Interviewer: A protein surface mixes oily groups with charged ones, so a binder has to cover the first without stranding the second away from water. Here that surface belongs to a bacterial HPr family phosphocarrier protein, and the binder is a nanobody, with each chain numbered sequentially.

The target is: MSKIEKDIVVMNKKGLHARPAVLFVQMADKFDVAVTIAKGEEQINGKSIMALLMLGAQYKTPLRVTIDGEDAQRAADAIEEFFAKQEEDLTP

The starting nanobody is: EVKLVESGGGLVQPGGSLRLSCAASGSISGINMRGWYRQTPGKQRDLVADITNGGKIEYGDSVKGRFTISRDNTKNTVYLQMNSLKPEDTAVYYCYGLVNKPLAYWGQGTQVTVSS

This is the structural model for those sequences.
Amino acid sequence: MSKIEKDIVVMNKKGLHARPAVLFVQMADKFDVAVTIAKGEEQINGKSIMALLMLGAQYKTPLRVTIDGEDAQRAADAIEEFFAKQEEDLTP
Amino acid sequence: EVKLVESGGGLVQPGGSLRLSCAASGSISGINMRGWYRQTPGKQRDLVADITNGGKIEYGDSVKGRFTISRDNTKNTVYLQMNSLKPEDTAVYYCYGLVNKPLAYWGQGTQVTVSS
């Protein structure tokens, strides 16, 4: 079991809206981990599309991502890659 | 590992000025020094000033016209000139940089207190 935390800033200029949220959950579901995303004191389940949409993370929003589980390092690498891309570079 | 070190904070009277600086140390190439957020207890970090790789600058609404950000990429250093300081500017100021977007590295913060 391992737990990984990553500090990120949303660099997708359109923010974490419907399409990136769906793609994020589809990616995260591939790993046997718990994913928590925090915006300030607000924490949400990173595998919930509704929770991601309600979080409302706009461009330049600081986030902390916590990944907990057996597959934590692989999930962390995928999550980092996801947040490194602009909207037009996101693929399923 | 990249280490960010803020300096220049302190106590100042209303109407005064402070200049913050933040330097990245360590040997890591690829850090992009970006700018500053600030935080009061119990609140989120608020954007104060940001400067992109291309030099585009954004300020938080409450500091426009009073604060000026600048950056020296040859020294991996970002600066914040704070003029006409108000009690509402009292906060811990954090600098940040990005490595391989979107990974953020934060300084430990420097306290700015504006009070008589």

Designer: Every structure and outcome here comes from computation, with no experimental check. The starting nanobody has no reliably predicted position on the target. It is our first incumbent, the best design so far, against which a candidate is judged.

Interviewer: Does L98->V, in the binder's CDR3 loop, improve predicted binding?

Designer: No, predicted binding is worse. Valine is shorter and branches nearer the backbone, but neither version docks convincingly, so I can't point to a lost contact.

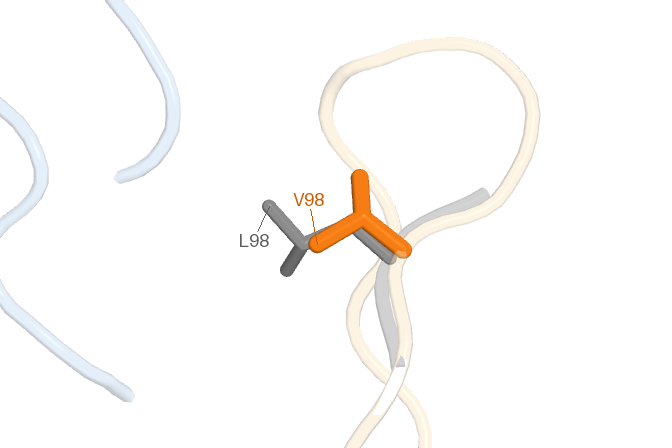
L98->V, with the old binder overlaid on the new pose and no target residue near enough to draw; close-ups show old side chains gray, new ones orange and target residues blue. Here and below, any dashes link polar atoms that lie close in one sampled model; some don't hold up in repeat predictions, and the text doesn't count them.

Interviewer: Would you keep or drop D50->R, in CDR2?

Designer: Drop it; predicted binding suffers. A short acid becomes a long base, reversing the charge, though the placement stays too uncertain to say what that charge meets.

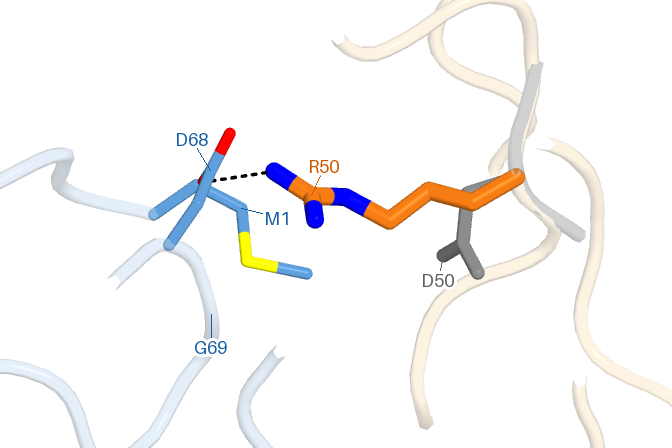
D50->R near target M1, D68 and G69, with the old binder overlaid on the new pose.

Interviewer: Is binding enhanced by L98->Y?

Designer: No, it is predicted to diminish. Still no dependable pose emerges. So far, neither a smaller side chain nor an aromatic one improves on leucine.

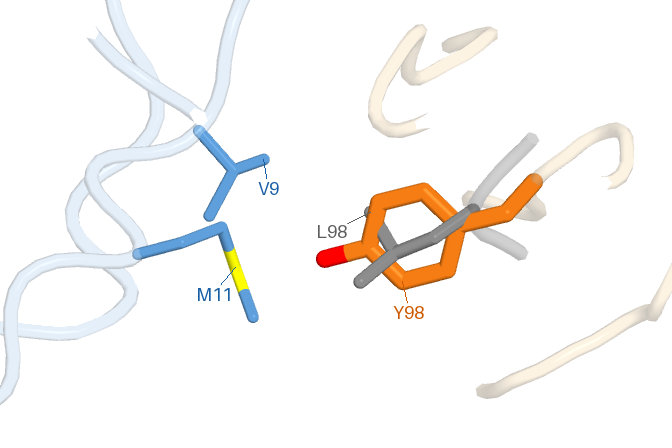
L98->Y beside target V9 and M11.

Interviewer: Does the CDR3 pair L98->V/A104->L bind better?

Designer: No, it is expected to bind worse. Extra hydrophobic bulk at 104 fails to rescue the valine, and there are no trustworthy contacts to explain why.

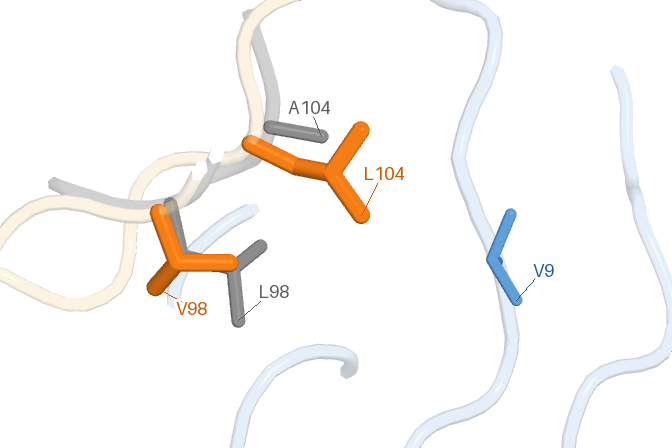
L98->V/A104->L near target V9, with the old binder overlaid on the new pose.

Interviewer: Keep or drop K101->I/P102->L, also in CDR3?

Designer: Drop it; modelled binding declines. The loop gives up a charge and a rigid proline for two greasy side chains, yet finds no settled position.

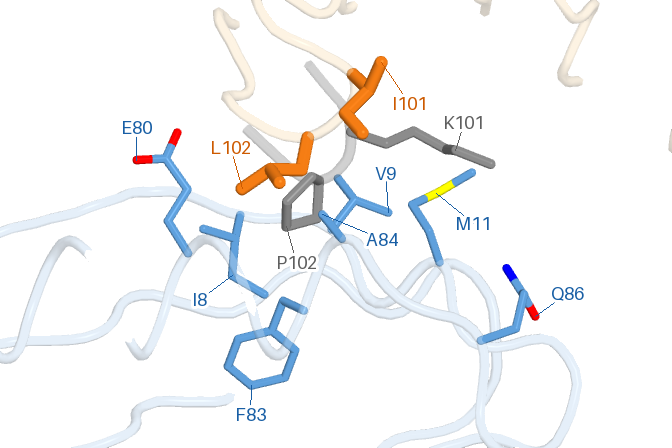
K101->I/P102->L with target I8, V9, M11, F83 and A84.

Interviewer: Does L103->R, further along that loop, enhance binding?

Designer: No, the prediction is weaker. A hydrophobic side chain becomes a charged one, but with both poses uncertain, the cause stays open.

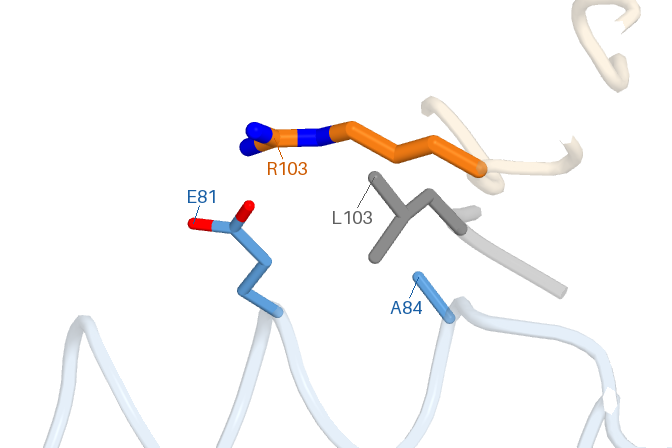
L103->R near target E81 and A84, with the old binder overlaid on the new pose.

Interviewer: Does Y96->F, at the base of CDR3, make it bind better?

Designer: Yes, predicted binding goes up, and this becomes the incumbent. Removing one hydroxyl yields a credible pose, although F96 makes no consistent contact with the target. The benefit may be indirect, perhaps through how the loop sits.

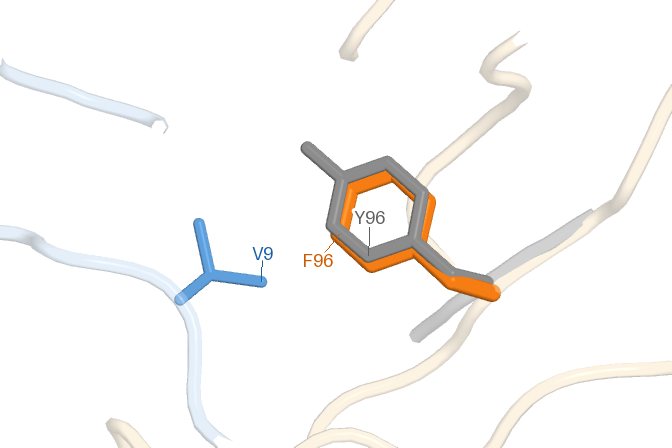
Y96->F near target V9.

Interviewer: Would you keep D50->S/L103->F?

Designer: Drop it; predicted binding suffers badly. In the incumbent, binder D50 forms a salt bridge with target K60, and binder L103 rests against target K6 and E80. Serine lacks the charge and phenylalanine needs more room. Either could explain why the pose becomes unreliable.

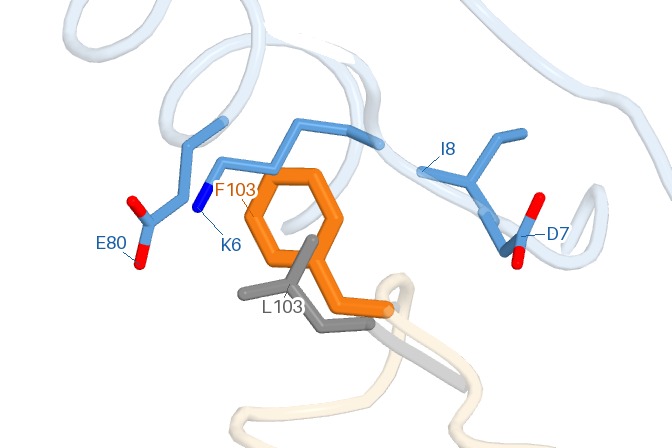
L103->F among target K6, D7, I8 and E80.

Interviewer: Is binding enhanced by N32->Q/K101->R, spanning CDR1 and CDR3?

Designer: Yes, in the prediction, so both mutations carry forward. Position 32 has no lasting target contact either way. Arginine lies against target M11 as lysine does, and binder L98 now reaches M11 too. That added hydrophobic contact may help, but I can't divide the credit between the mutations.

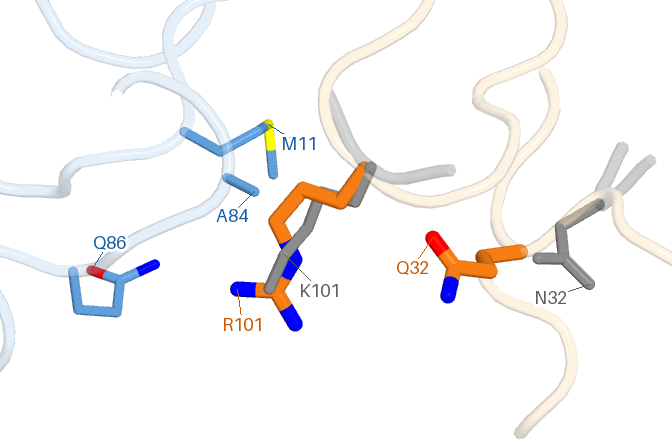
N32->Q/K101->R with target M11, A84 and Q86.

Interviewer: Does F96->Y/P102->H improve binding?

Designer: No, computed binding is much worse, and the docking becomes uncertain. Binder P102 sits against target I8, F83 and A84, with a backbone hydrogen bond to V9. Polar histidine may suit that oily patch poorly, but the candidate also restores the hydroxyl whose removal helped earlier.

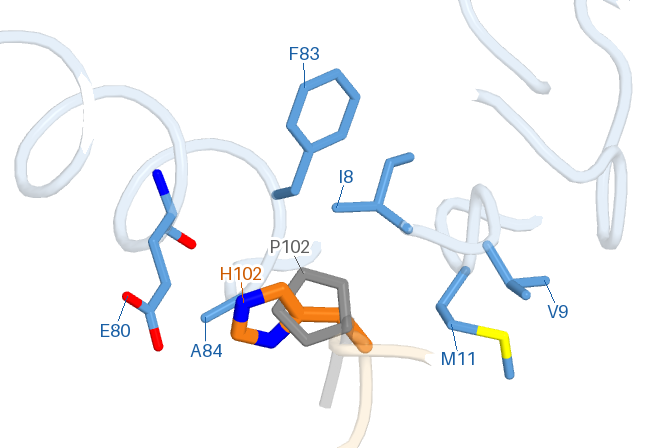
P102->H with target I8, V9, F83 and A84.

Interviewer: Keep or drop L98->P/P102->I?

Designer: Drop it; expected binding falls sharply, with no dependable pose left. The incumbent's L98 covers target V9 and M11. Proline shortens that reach and constrains the backbone, while isoleucine puts a branch beside the backbone that bonds to V9. Either might disturb the loop.

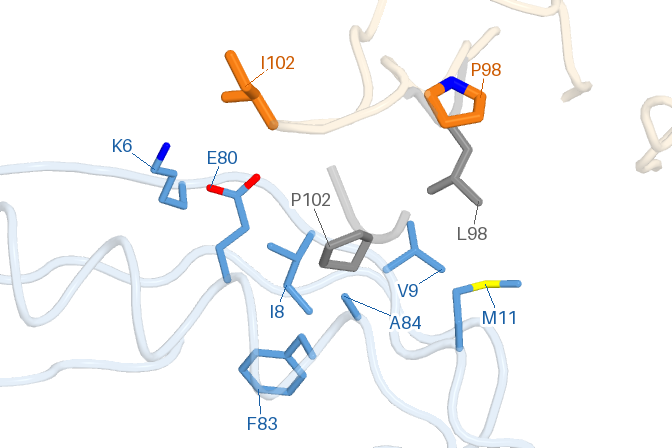
L98->P/P102->I overlaid on the earlier design's pose, with target I8, V9, M11 and F83.

Interviewer: Is binding enhanced by E58->F/L103->S?

Designer: No, it is greatly diminished in the model, and the pose is no longer credible. Binder E58, in CDR2, is a second acid paired with target K60. Phenylalanine removes that charge, while serine gives up most of the leucine lying against target K6 and E80. Both losses plausibly matter.

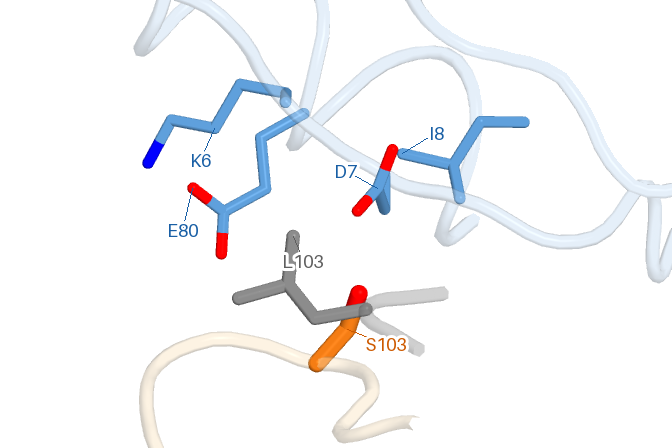
L103->S overlaid on the earlier design's pose, with target K6, D7, I8 and E80.

Interviewer: Does E58->D/N100->K bind better?

Designer: Yes, predicted binding rises, giving a new incumbent. The shorter acid keeps the salt bridge to target K60. In CDR3, N100 has no regular partner, whereas lysine just grazes target E80. The charges are complementary, but that faint contact doesn't establish which mutation helps.

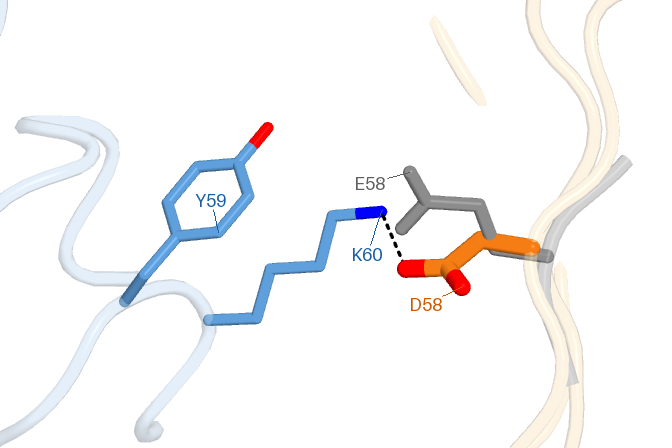
E58->D beside target Y59 and K60.

Interviewer: Would you keep F96->M/R101->K?

Designer: Keep it; modelled binding improves, and both carry forward. By now binder F96 touches target V9, and methionine doesn't hold that contact steadily. Lysine lies against target M11 and A84 just as arginine does. These contacts don't account for the gain.

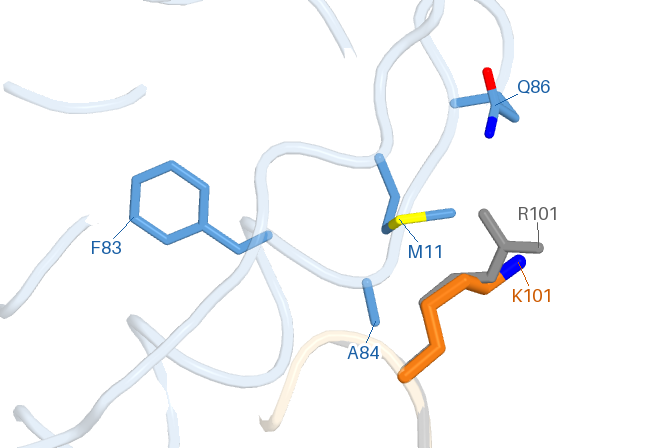
R101->K with target M11, F83, A84 and Q86.

Interviewer: Is binding enhanced by D50->Q?

Designer: No, predicted binding is greatly diminished. Glutamine still touches target K60 and hydrogen bonds to it, but the salt bridge is gone. Even a new bridge from binder K100 to target E80 doesn't compensate. As this is a lone mutation, it suggests that position 50 needs the negative charge itself.

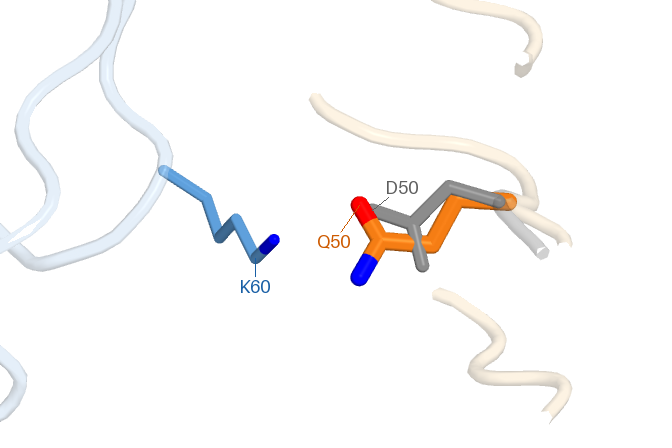
D50->Q beside target K60.

Interviewer: Does P102->M make it bind better?

Designer: Yes, computed binding goes up, and it takes over as incumbent. Methionine keeps proline's contacts with target I8, E80, F83 and A84, and the backbone bond to V9. The changes lie around it: binder M33 meets target M11, A104 meets D7, and K100 forms a salt bridge with E80. Meanwhile binder K101 leaves M11 and L103 leaves E80. I infer that a flexible, unbranched side chain lets the loop settle more favorably.

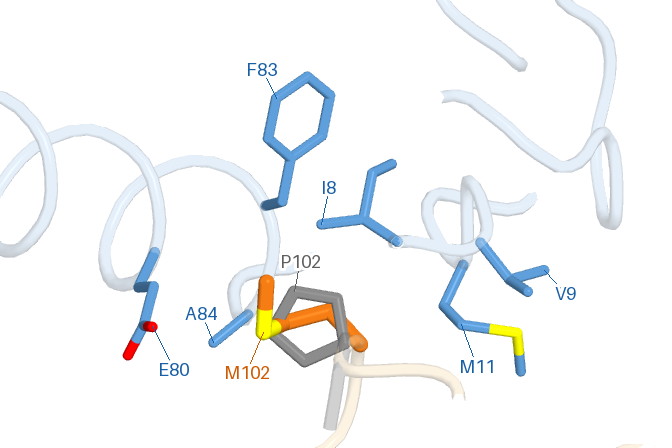
P102->M with target I8, V9, E80, F83 and A84.

Interviewer: Keep or drop D58->E/M102->P?

Designer: Drop it; predicted binding suffers. Both positions keep their partners, including the bridge to target K60. But binder M33 and A104 lose their contacts with target M11 and D7, while K101 and L103 regain theirs with M11 and E80. That largely undoes the methionine's rearrangement, though the longer acid may also contribute.

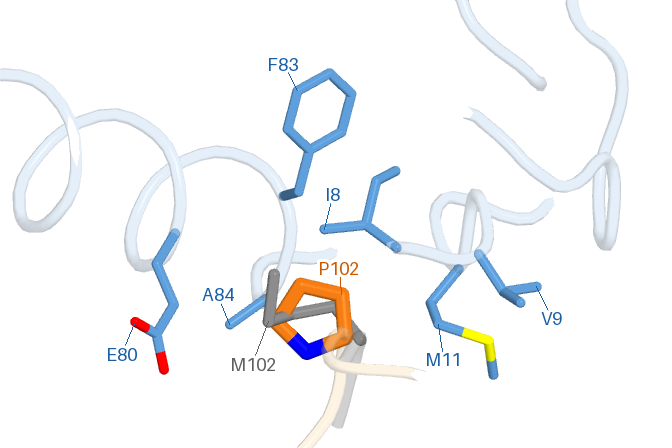
M102->P with target I8, V9, E80, F83 and A84.

Interviewer: Is binding enhanced by L98->W?

Designer: No, it is expected to be far weaker. Tryptophan keeps target M11 and reaches E87, but loses V9. Binder M102 shifts from target I8 and E80 toward V10 and M11, and although binder K101 now touches E80, the K100 salt bridge breaks. The large ring seems to push the loop out of place.

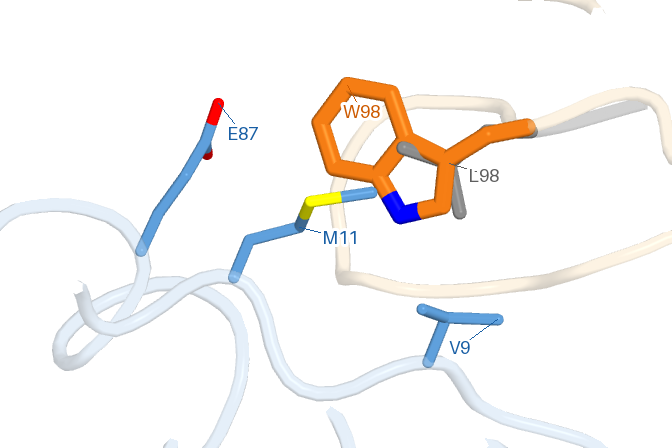
L98->W with target V9, M11 and E87.

Interviewer: Does L98->Y improve binding on this incumbent?

Designer: No, predicted binding is much worse. Tyrosine also holds target M11 while losing V9, and both binder K100 and M102 lose their hold on target E80. Leucine's shape apparently spans V9 and M11 without disturbing its neighbors.

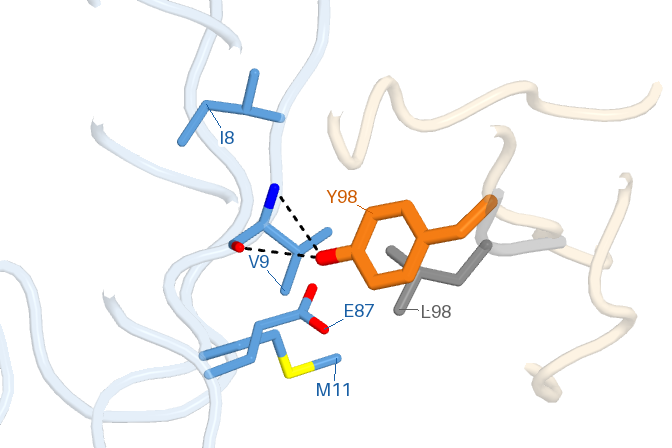
L98->Y with target I8, V9, M11 and E87.

Interviewer: Which design comes out best overall?

Designer: The one carrying N32->Q/E58->D/Y96->M/N100->K/P102->M, with lysine back at 101. It is predicted to bind far better than the start, through a confidently modelled interface.

Its sequence is: EVKLVESGGGLVQPGGSLRLSCAASGSISGIQMRGWYRQTPGKQRDLVADITNGGKIDYGDSVKGRFTISRDNTKNTVYLQMNSLKPEDTAVYYCMGLVKKMLAYWGQGTQVTVSS

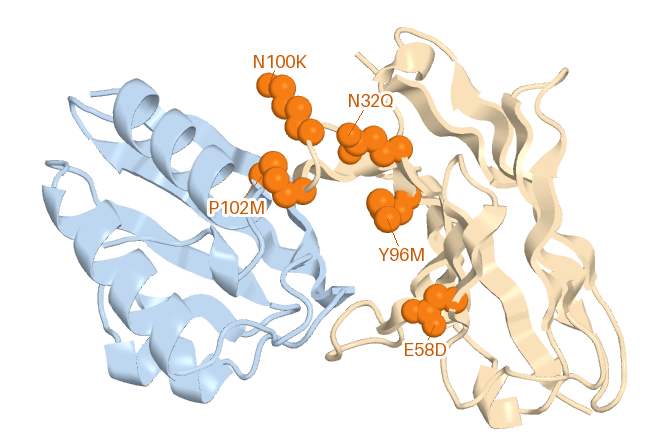
The whole final complex, with the target pale blue, the binder pale orange and side chains that differ from the start as orange spheres.

Interviewer: So what does this target want from a binder?

Designer: The predictions favor a hydrophobic CDR3 laid along a target strand, with paired charges around it. Binder M102 and A104 make backbone hydrogen bonds to target V9 and D7. Methionine at 102 covers the patch formed by target I8, F83 and A84, and leucine at 98 spans V9 and M11. Binder M96 also touches V9 in the final model, M33 touches M11, and K101 touches A84.

For charge, they favor acids at binder 50 and 58 facing target K60, and lysine at 100 facing E80, with the clearest evidence at 50. The framework helps as well: binder Y37 hydrogen bonds to the backbone of target K60, Y37 and W106 rest on P62, W106 also meets D7, and Q44 lies against K39.

They argue against losing the acid at 50, against tyrosine at 96, and against aromatic rings or valine at 98. Every candidate replacing L103 also fares worse, as do those with leucine, isoleucine or histidine at 102, though most of these carry a second mutation. Fit seems to matter more than added hydrophobic bulk.